Target, Mediator complex subunit 10: MSTSNEIAQLNQLLSDIKVLMGSLSILDTATLNKDQVSIATALDAINFRVSEINKIVSNLNLRNPTNLMELPINEIWNELSKPNPDTKVLHSLFDDQIDTVRKTALSEILTLSIE

Starting antibody Fv, with heavy (HC) and light (LC) chains each numbered sequentially: VH: EVQLVESGGGLIQPGGSLRLSCVVSGFDVSSSRMSWIRQAPGKGLEWVSVIGSRGRTYYADSVKGRFTISRDSSQNTLYLQMNSLRAEDTAVYYCARAHFFPDAWGQGTLVTVSS VL: DIQMTQSPSPLSASVGDRVTITCQASQDILIFLNWYQQKPGKAPKLLIHDSNTLAAGVPSRFSGSGSGTDFTFTISSLQPEDIATYYCQQDLSYETTFGGGTKVEIK

Predicted complex (target, then binder):
Amino acid sequence: MSTSNEIAQLNQLLSDIKVLMGSLSILDTATLNKDQVSIATALDAINFRVSEINKIVSNLNLRNPTNLMELPINEIWNELSKPNPDTKVLHSLFDDQIDTVRKTALSEILTLSIE
Amino acid sequence: EVQLVESGGGLIQPGGSLRLSCVVSGFDVSSSRMSWIRQAPGKGLEWVSVIGSRGRTYYADSVKGRFTISRDSSQNTLYLQMNSLRAEDTAVYYCARAHFFPDAWGQGTLVTVSS
Amino acid sequence: DIQMTQSPSPLSASVGDRVTITCQASQDILIFLNWYQQKPGKAPKLLIHDSNTLAAGVPSRFSGSGSGTDFTFTISSLQPEDIATYYCQQDLSYETTFGGGTKVEIK
Repeated sequence: MSTSNEIAQLNQLLSDIKVLMGSLSILDTATLNKDQVSIATALDAINFRVSEINKIVSNLNLRNPTNLMELPINEIWNELSKPNPDTKVLHSLFDDQIDTVRKTALSEILTLSIE
Repeated sequence: EVQLVESGGGLIQPGGSLRLSCVVSGFDVSSSRMSWIRQAPGKGLEWVSVIGSRGRTYYADSVKGRFTISRDSSQNTLYLQMNSLRAEDTAVYYCARAHFFPDAWGQGTLVTVSS
Repeated sequence: DIQMTQSPSPLSASVGDRVTITCQASQDILIFLNWYQQKPGKAPKLLIHDSNTLAAGVPSRFSGSGSGTDFTFTISSLQPEDIATYYCQQDLSYETTFGGGTKVEIK
């Protein structure tokens, strides 16, 4: 994978994280309003973005095994597979772990851009 | 809509104790990273404490051992227990939610420590 | 603690001027620096995060740049409503710190 392609994947990862956090905010509002249609739509969007993030993280980890991005994918999938996923659990998993992935991606872009 | 409302400020003598409250709406207080930030009159912003989404707490050196951050999901409220208060603790205290960085702030509550 | 040194403070400029505020970190914080605007009697408002990314709804006359220890915040054409105090904040980890602030005044 070329440096240019790796930076493109890192930027796509950051974009996907931004969309994921937006979908989580929509889920929060929908849950407060007891809006079952919006809840289902937000969960579908979250599922899709988690899958896209996992694909990119997995590919980047194969490329750079010395700077692995840790994503608790099994914990995320376990919660999302429930009939009624808990927004508190999702927030906890995303706020701490996804922020670490975001910061690692930003740091790697900086490193690659210098050289 | 996301709202944060601080209360519990007032006038207290040095060595006294005070508990600040921050009632949040639009999200669950226990699912998000929450911070206290203070501003002495006419001075700049100073971070005080943070509680992470998994419950880990961090404190500025100036308040460590004297202040305790906590939260109560059943009342959707963030707390700051302030003990052994000093004149330099005089400030407006803000609570803030962080999705990576403080993106929603309350309007603050004033704490004045003087004899 | 990571110390954040902000300059100038205060700063006076005319409407339409290009305004530049700098922020220096005591150690490498990569790009994890945010900029806030605070008007009198109000809570701070996020303008820029991660050195150079505008928050939603922030006018394009605001910009940021820098990495490592040296960061710059710019207002390309100062407007009357931009009278405020501006703060930088390092956000490398949970133990964040703010700069001392730069009060921007109209001449």

All structures and outcomes here are computed predictions, not measurements.

Step 1. What's the likely effect of HC R33->N/S53->L?

Result: Likely a large loss in binding. In the parent sequence, the best design so far, HC R33 in CDR-H1 forms salt bridges with target D95 and D99, while HC S53 in CDR-H2 rests against target S92 and D95. The variant cannot be placed reliably. Lost charge is a plausible cause, but the bulkier leucine may contribute.

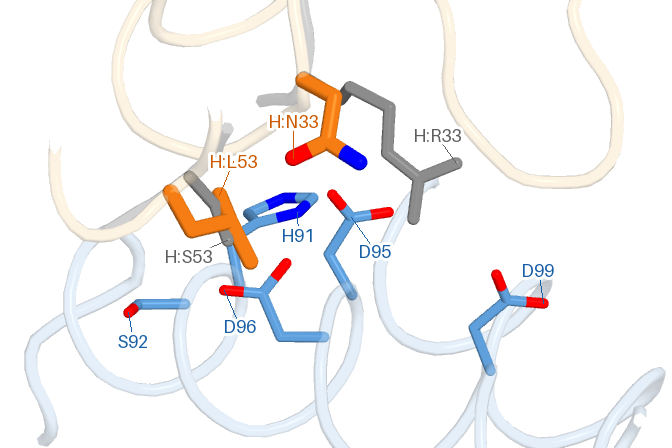
HC R33->N/S53->L laid onto the earlier pose near target H91, S92, D95, D96 and D99, with old side chains gray, new ones orange and target residues blue. In every panel, a dashed line is a polar contact in that particular model; the text goes by what most predictions agree on, which may be fewer bonds.

Step 2. Would HC R33->P likely compromise the binder's hold on the target?

Result: Yes, it likely would. Proline cannot replace arginine's salt bridges to the target aspartates, and it may also distort the loop. No dependable pose emerges to distinguish these explanations.

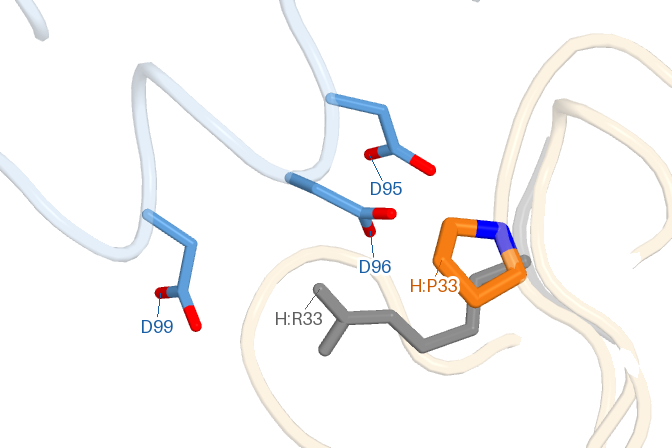
HC R33->P beside target D95, D96 and D99.

Step 3. Up, down or flat: how does HC F100->E affect predicted binding?

Result: Sharply down. HC F100 in CDR-H3 nestles against target I17, M21, D99 and R102. The variant's placement is uncertain, but glutamate presumably suits neither the nonpolar I17 and M21 nor the like-charged D99.

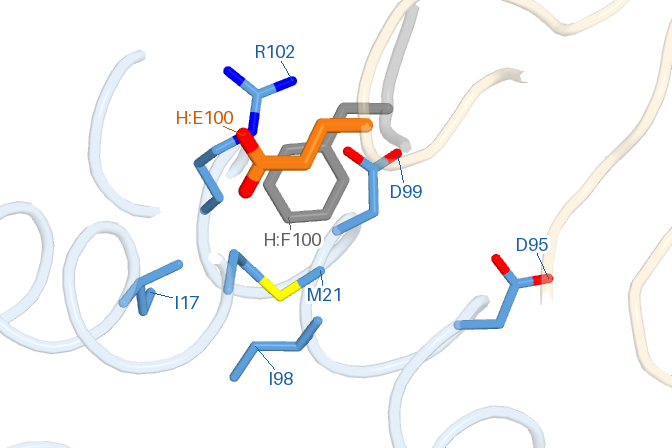
HC F100->E among target I17, M21, I98, D99 and R102.

Step 4. What's the likely effect of HC R33->N/S53->A?

Result: Likely a loss in binding. The arginine that pairs with the target aspartates is again gone, and the pose is unresolved. The loss is milder than in step 1, suggesting that, alongside HC N33, alanine fits HC position 53 more easily than leucine.

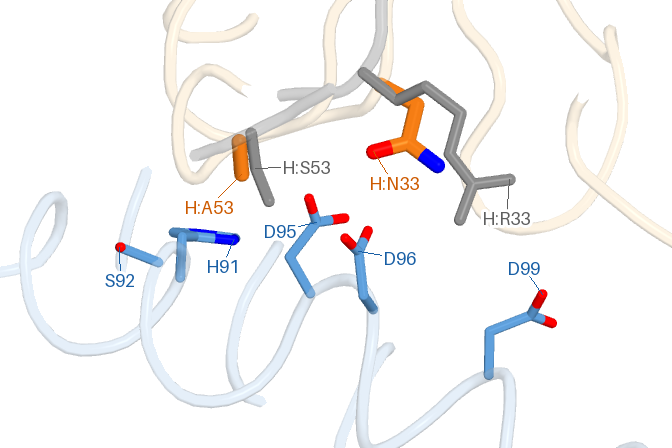
HC R33->N/S53->A near target H91, S92, D95, D96 and D99.

Step 5. Would HC R54->V/F100->A likely compromise the hold?

Result: Yes, probably severely. Valine gives up the salt bridge from HC R54 in CDR-H2 to target D96, and alanine removes the ring lying against target I17 and M21. No reliable pose results, and the two costs cannot be separated.

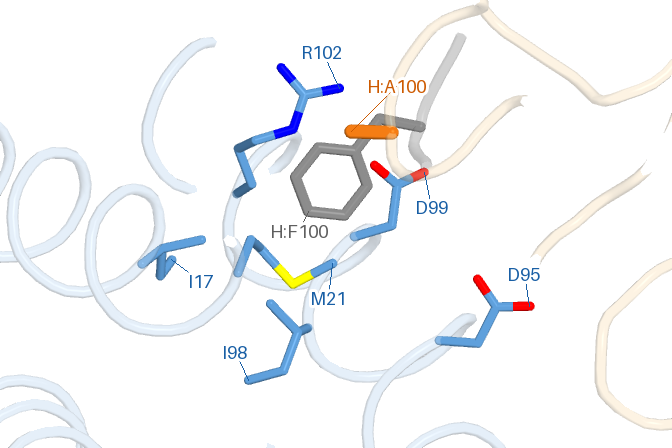
HC F100->A among target I17, M21, I98, D99 and R102.

Step 6. Up, down or flat: how does LC L30->I affect predicted binding?

Result: Up, and the substitution enters the parent sequence. This CDR-L1 side chain shifts from target L110 to S107. Elsewhere, HC R54 gains a hydrogen bond to the backbone of target S92, while HC R33 loses its salt bridge to target D95. Isoleucine branches closer to the backbone than leucine, which may seat the loop better against the helix.

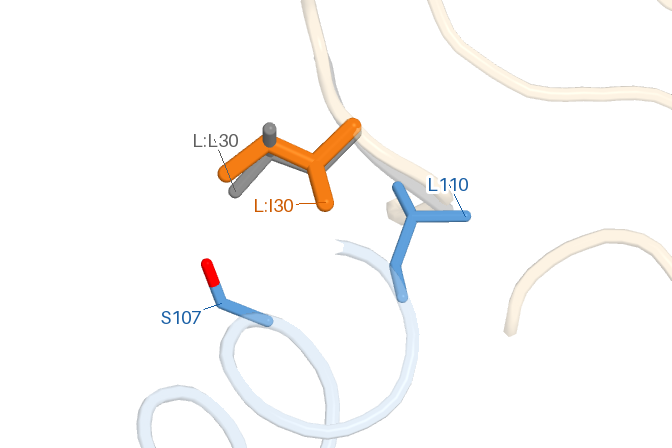
LC L30->I beside target S107 and L110.

Step 7. What's the likely effect of HC G26->K/LC D50->E?

Result: Likely a loss in binding. HC G26 in CDR-H1 only grazes target L32, and lysine finds no lasting partner. In CDR-L2, LC E50 keeps the aspartate's salt bridge to target R102 and its contact with target L106. The contacts therefore leave the loss unexplained, and either substitution could be responsible.

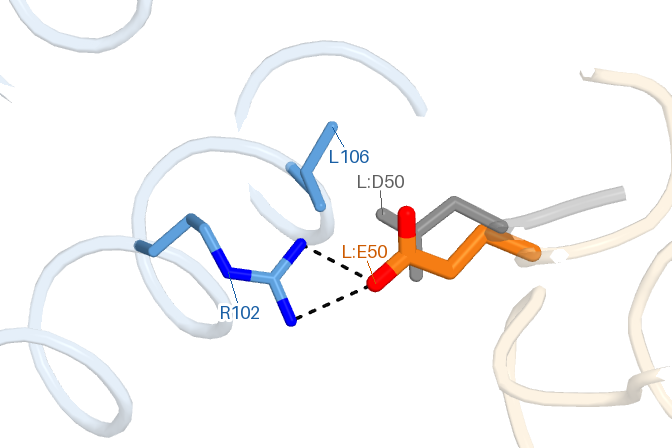
LC D50->E beside target R102 and L106.

Step 8. Would LC D50->Y likely compromise the hold?

Result: Yes, a large loss is predicted. Tyrosine puts a bulky neutral ring where a short acid pairs with target R102 next to L106. The variant has no trustworthy pose, but lost charge and crowding are both reasonable suspects.

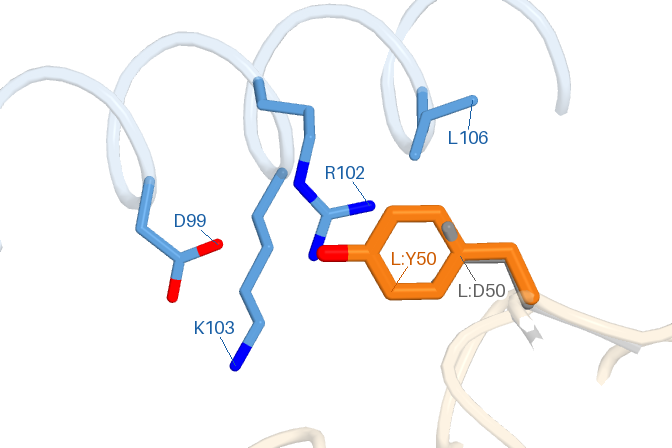
LC D50->Y laid onto the earlier pose near target D99, R102, K103 and L106.

Step 9. Up, down or flat: how does LC I30->M affect predicted binding?

Result: Far down. Isoleucine sits against target S107, whereas methionine hardly reaches it, and neighbouring LC I31 loses contact with target L110. A flexible, unbranched chain may support this loop less well than either leucine or isoleucine.

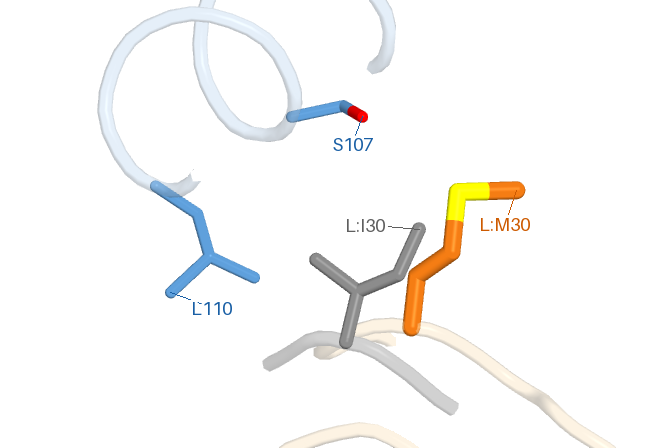
LC I30->M beside target S107 and L110.

Step 10. What's the likely effect of HC S31->K/LC D91->E?

Result: Likely a large loss in binding. HC position 31 in CDR-H1 trades contact with target H91 for K88, and HC S53 loses its hydrogen bonds to target D95. LC E91 in CDR-L3 preserves the backbone hydrogen bond to target K103. Bringing two lysines together may be unfavorable, though neither substitution is tested alone.

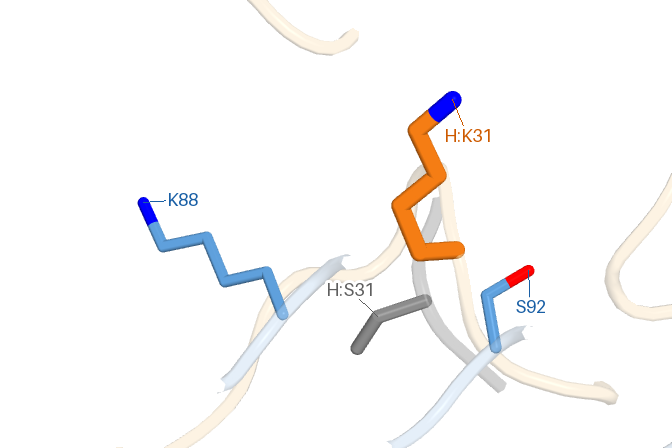
HC S31->K near target K88 and S92, with the old binder laid onto the new pose.

Step 11. Would HC S31->H likely compromise the hold?

Result: Unlikely; the hold probably tightens, and this becomes the parent sequence. Serine leans only on target H91. Histidine lies against target D28, T87, K88 and H91, with a hydrogen bond to D28 and a backbone hydrogen bond to H91. Its polar ring appears to fill space that serine leaves open while offering the target acid a partner.

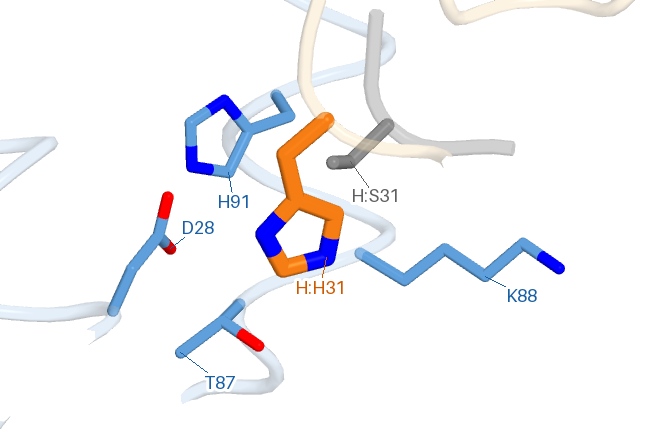
HC S31->H among target D28, T87, K88 and H91.

Step 12. Up, down or flat: how does HC R54->P/LC D50->F affect predicted binding?

Result: Steeply down. In the parent sequence, HC R54 lies along target S92 and D95 and hydrogen-bonds to the S92 backbone, while LC D50 pairs with target R102. Neither replacement can supply those polar interactions. The variant cannot be positioned with confidence, and each substitution's share is unknown.

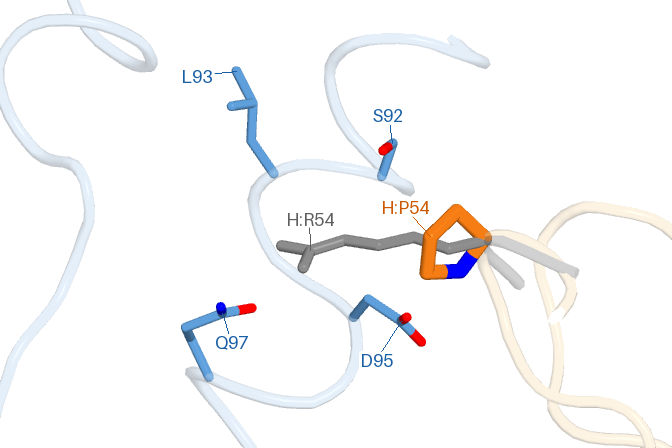
HC R54->P laid onto the earlier pose near target S92, L93, D95 and Q97.

Step 13. What's the likely effect of HC G52->T/S53->V?

Result: Likely a gain in binding, and both CDR-H2 substitutions carry forward. HC V53 gives up serine's side-chain hydrogen bond to target D95, keeps the backbone one, and settles against target H91 and D95. HC T52 only brushes target D95 and D96, much as glycine brushes D95. The added packing may outweigh the lost bond, although threonine could also help by shaping the loop.

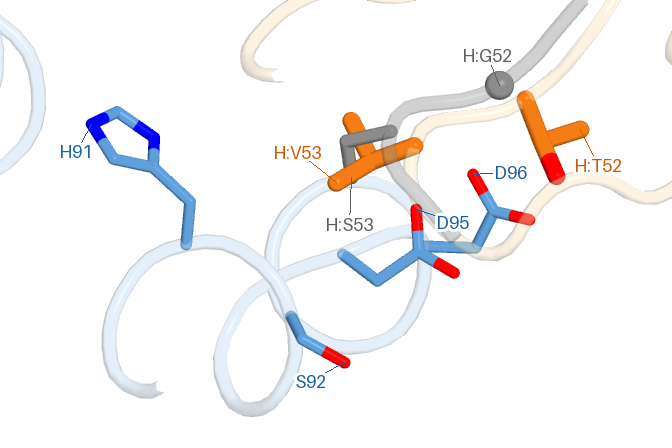
HC G52->T/S53->V near target H91, S92, D95 and D96.

Step 14. Would HC R33->N/LC D50->Q likely compromise the hold?

Result: Yes, probably badly. HC R33 at this stage forms salt bridges with target D96 and D99, and LC D50 with target R102. Neutral amides remove the charge pairing at both sites, a plausible explanation that agrees with earlier steps, though no reliable pose supports it.

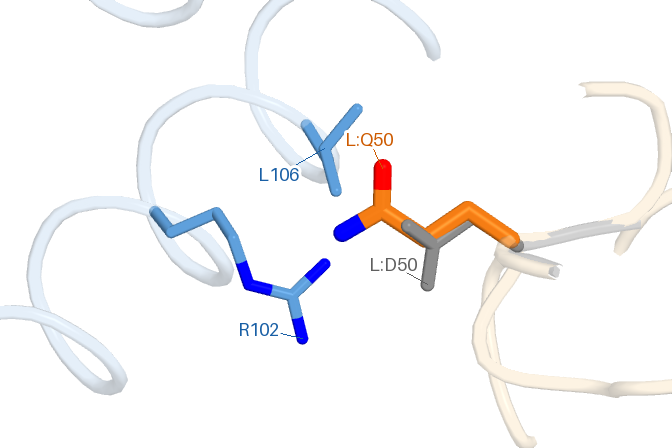
LC D50->Q laid onto the earlier pose near target R102 and L106.

Step 15. Up, down or flat: how does HC P102->I/LC I31->V affect predicted binding?

Result: Up, and both join the parent sequence. HC position 102 in CDR-H3 has no persistent target contact before or after. In CDR-L1, the smaller LC V31 merely skims target L106 and L110, which isoleucine presses against. These contacts do not explain the gain, and neither substitution can be credited alone.

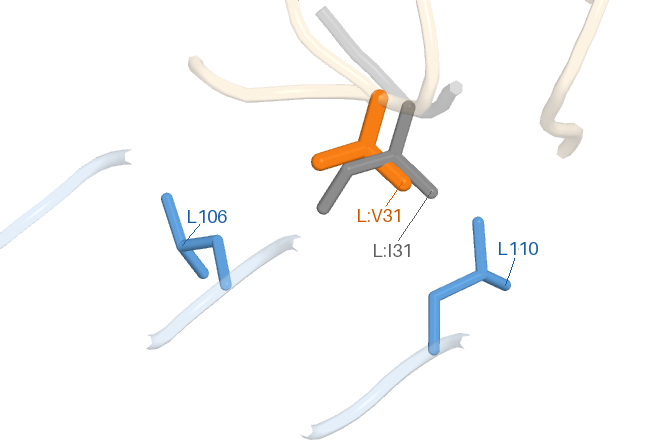
LC I31->V beside target L106 and L110.

Step 16. What's the likely effect of HC R54->K?

Result: Likely no real change, so the parent sequence keeps arginine. Lysine stays against target S92 and forms a salt bridge with target D96, but gives up arginine's hydrogen bond to S92 and its contacts with target D95. HC R33 gains contacts with target D95, and HC H99 with target M21, while HC F100 and LC Y94 lose packing against target I98 and D96, respectively. These exchanges seem to cancel.

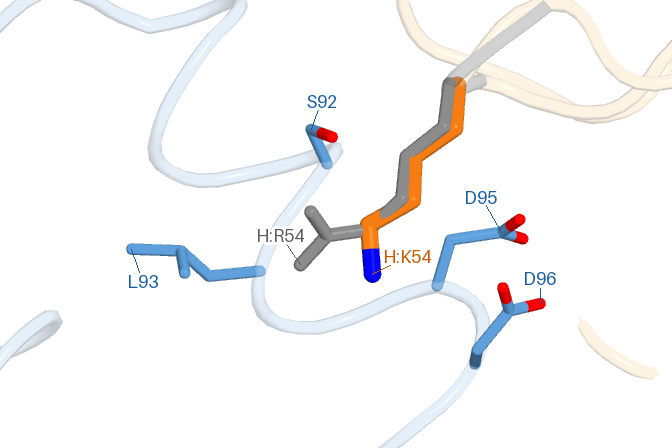
HC R54->K near target S92, L93, D95 and D96.

The best design overall comes from step 15. It carries HC S31->H/G52->T/S53->V/P102->I and LC L30->I/I31->V, has a confidently modelled interface, and is predicted to bind far better than the start.

Its sequence: VH: EVQLVESGGGLIQPGGSLRLSCVVSGFDVSHSRMSWIRQAPGKGLEWVSVITVRGRTYYADSVKGRFTISRDSSQNTLYLQMNSLRAEDTAVYYCARAHFFIDAWGQGTLVTVSS VL: DIQMTQSPSPLSASVGDRVTITCQASQDIIVFLNWYQQKPGKAPKLLIHDSNTLAAGVPSRFSGSGSGTDFTFTISSLQPEDIATYYCQQDLSYETTFGGGTKVEIK

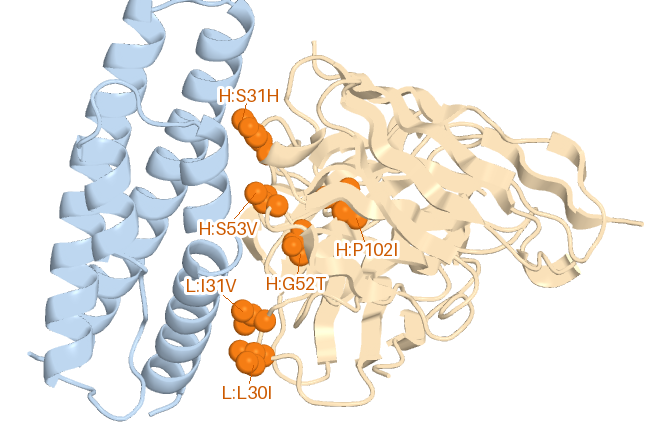
The whole final complex, with the target pale blue, the binder pale orange and side chains that differ from the start as orange spheres.

Against this target, the predictions favor matched charges around an aromatic anchor: HC F100 against target I17 and M21, HC R33 paired with target D99, and LC D50 paired with target R102. HC position 54 accepts arginine or lysine near target S92. They also favor histidine at HC position 31, reaching target D28 and H91, and compact branched side chains against the helices: LC I30 on target S107, and HC V53, tested only with HC T52, on target H91. LC F32, S67, D91, L92 and Y94 complete the modelled interface along target D96, K103, L106 and L110, though none is varied alone.

The predictions disfavor neutralizing HC R33 or LC D50, replacing the ring of HC F100, and putting methionine at LC position 30. Lysine at HC position 31 and valine or proline at HC position 54 also merit caution, although each appears only alongside another substitution.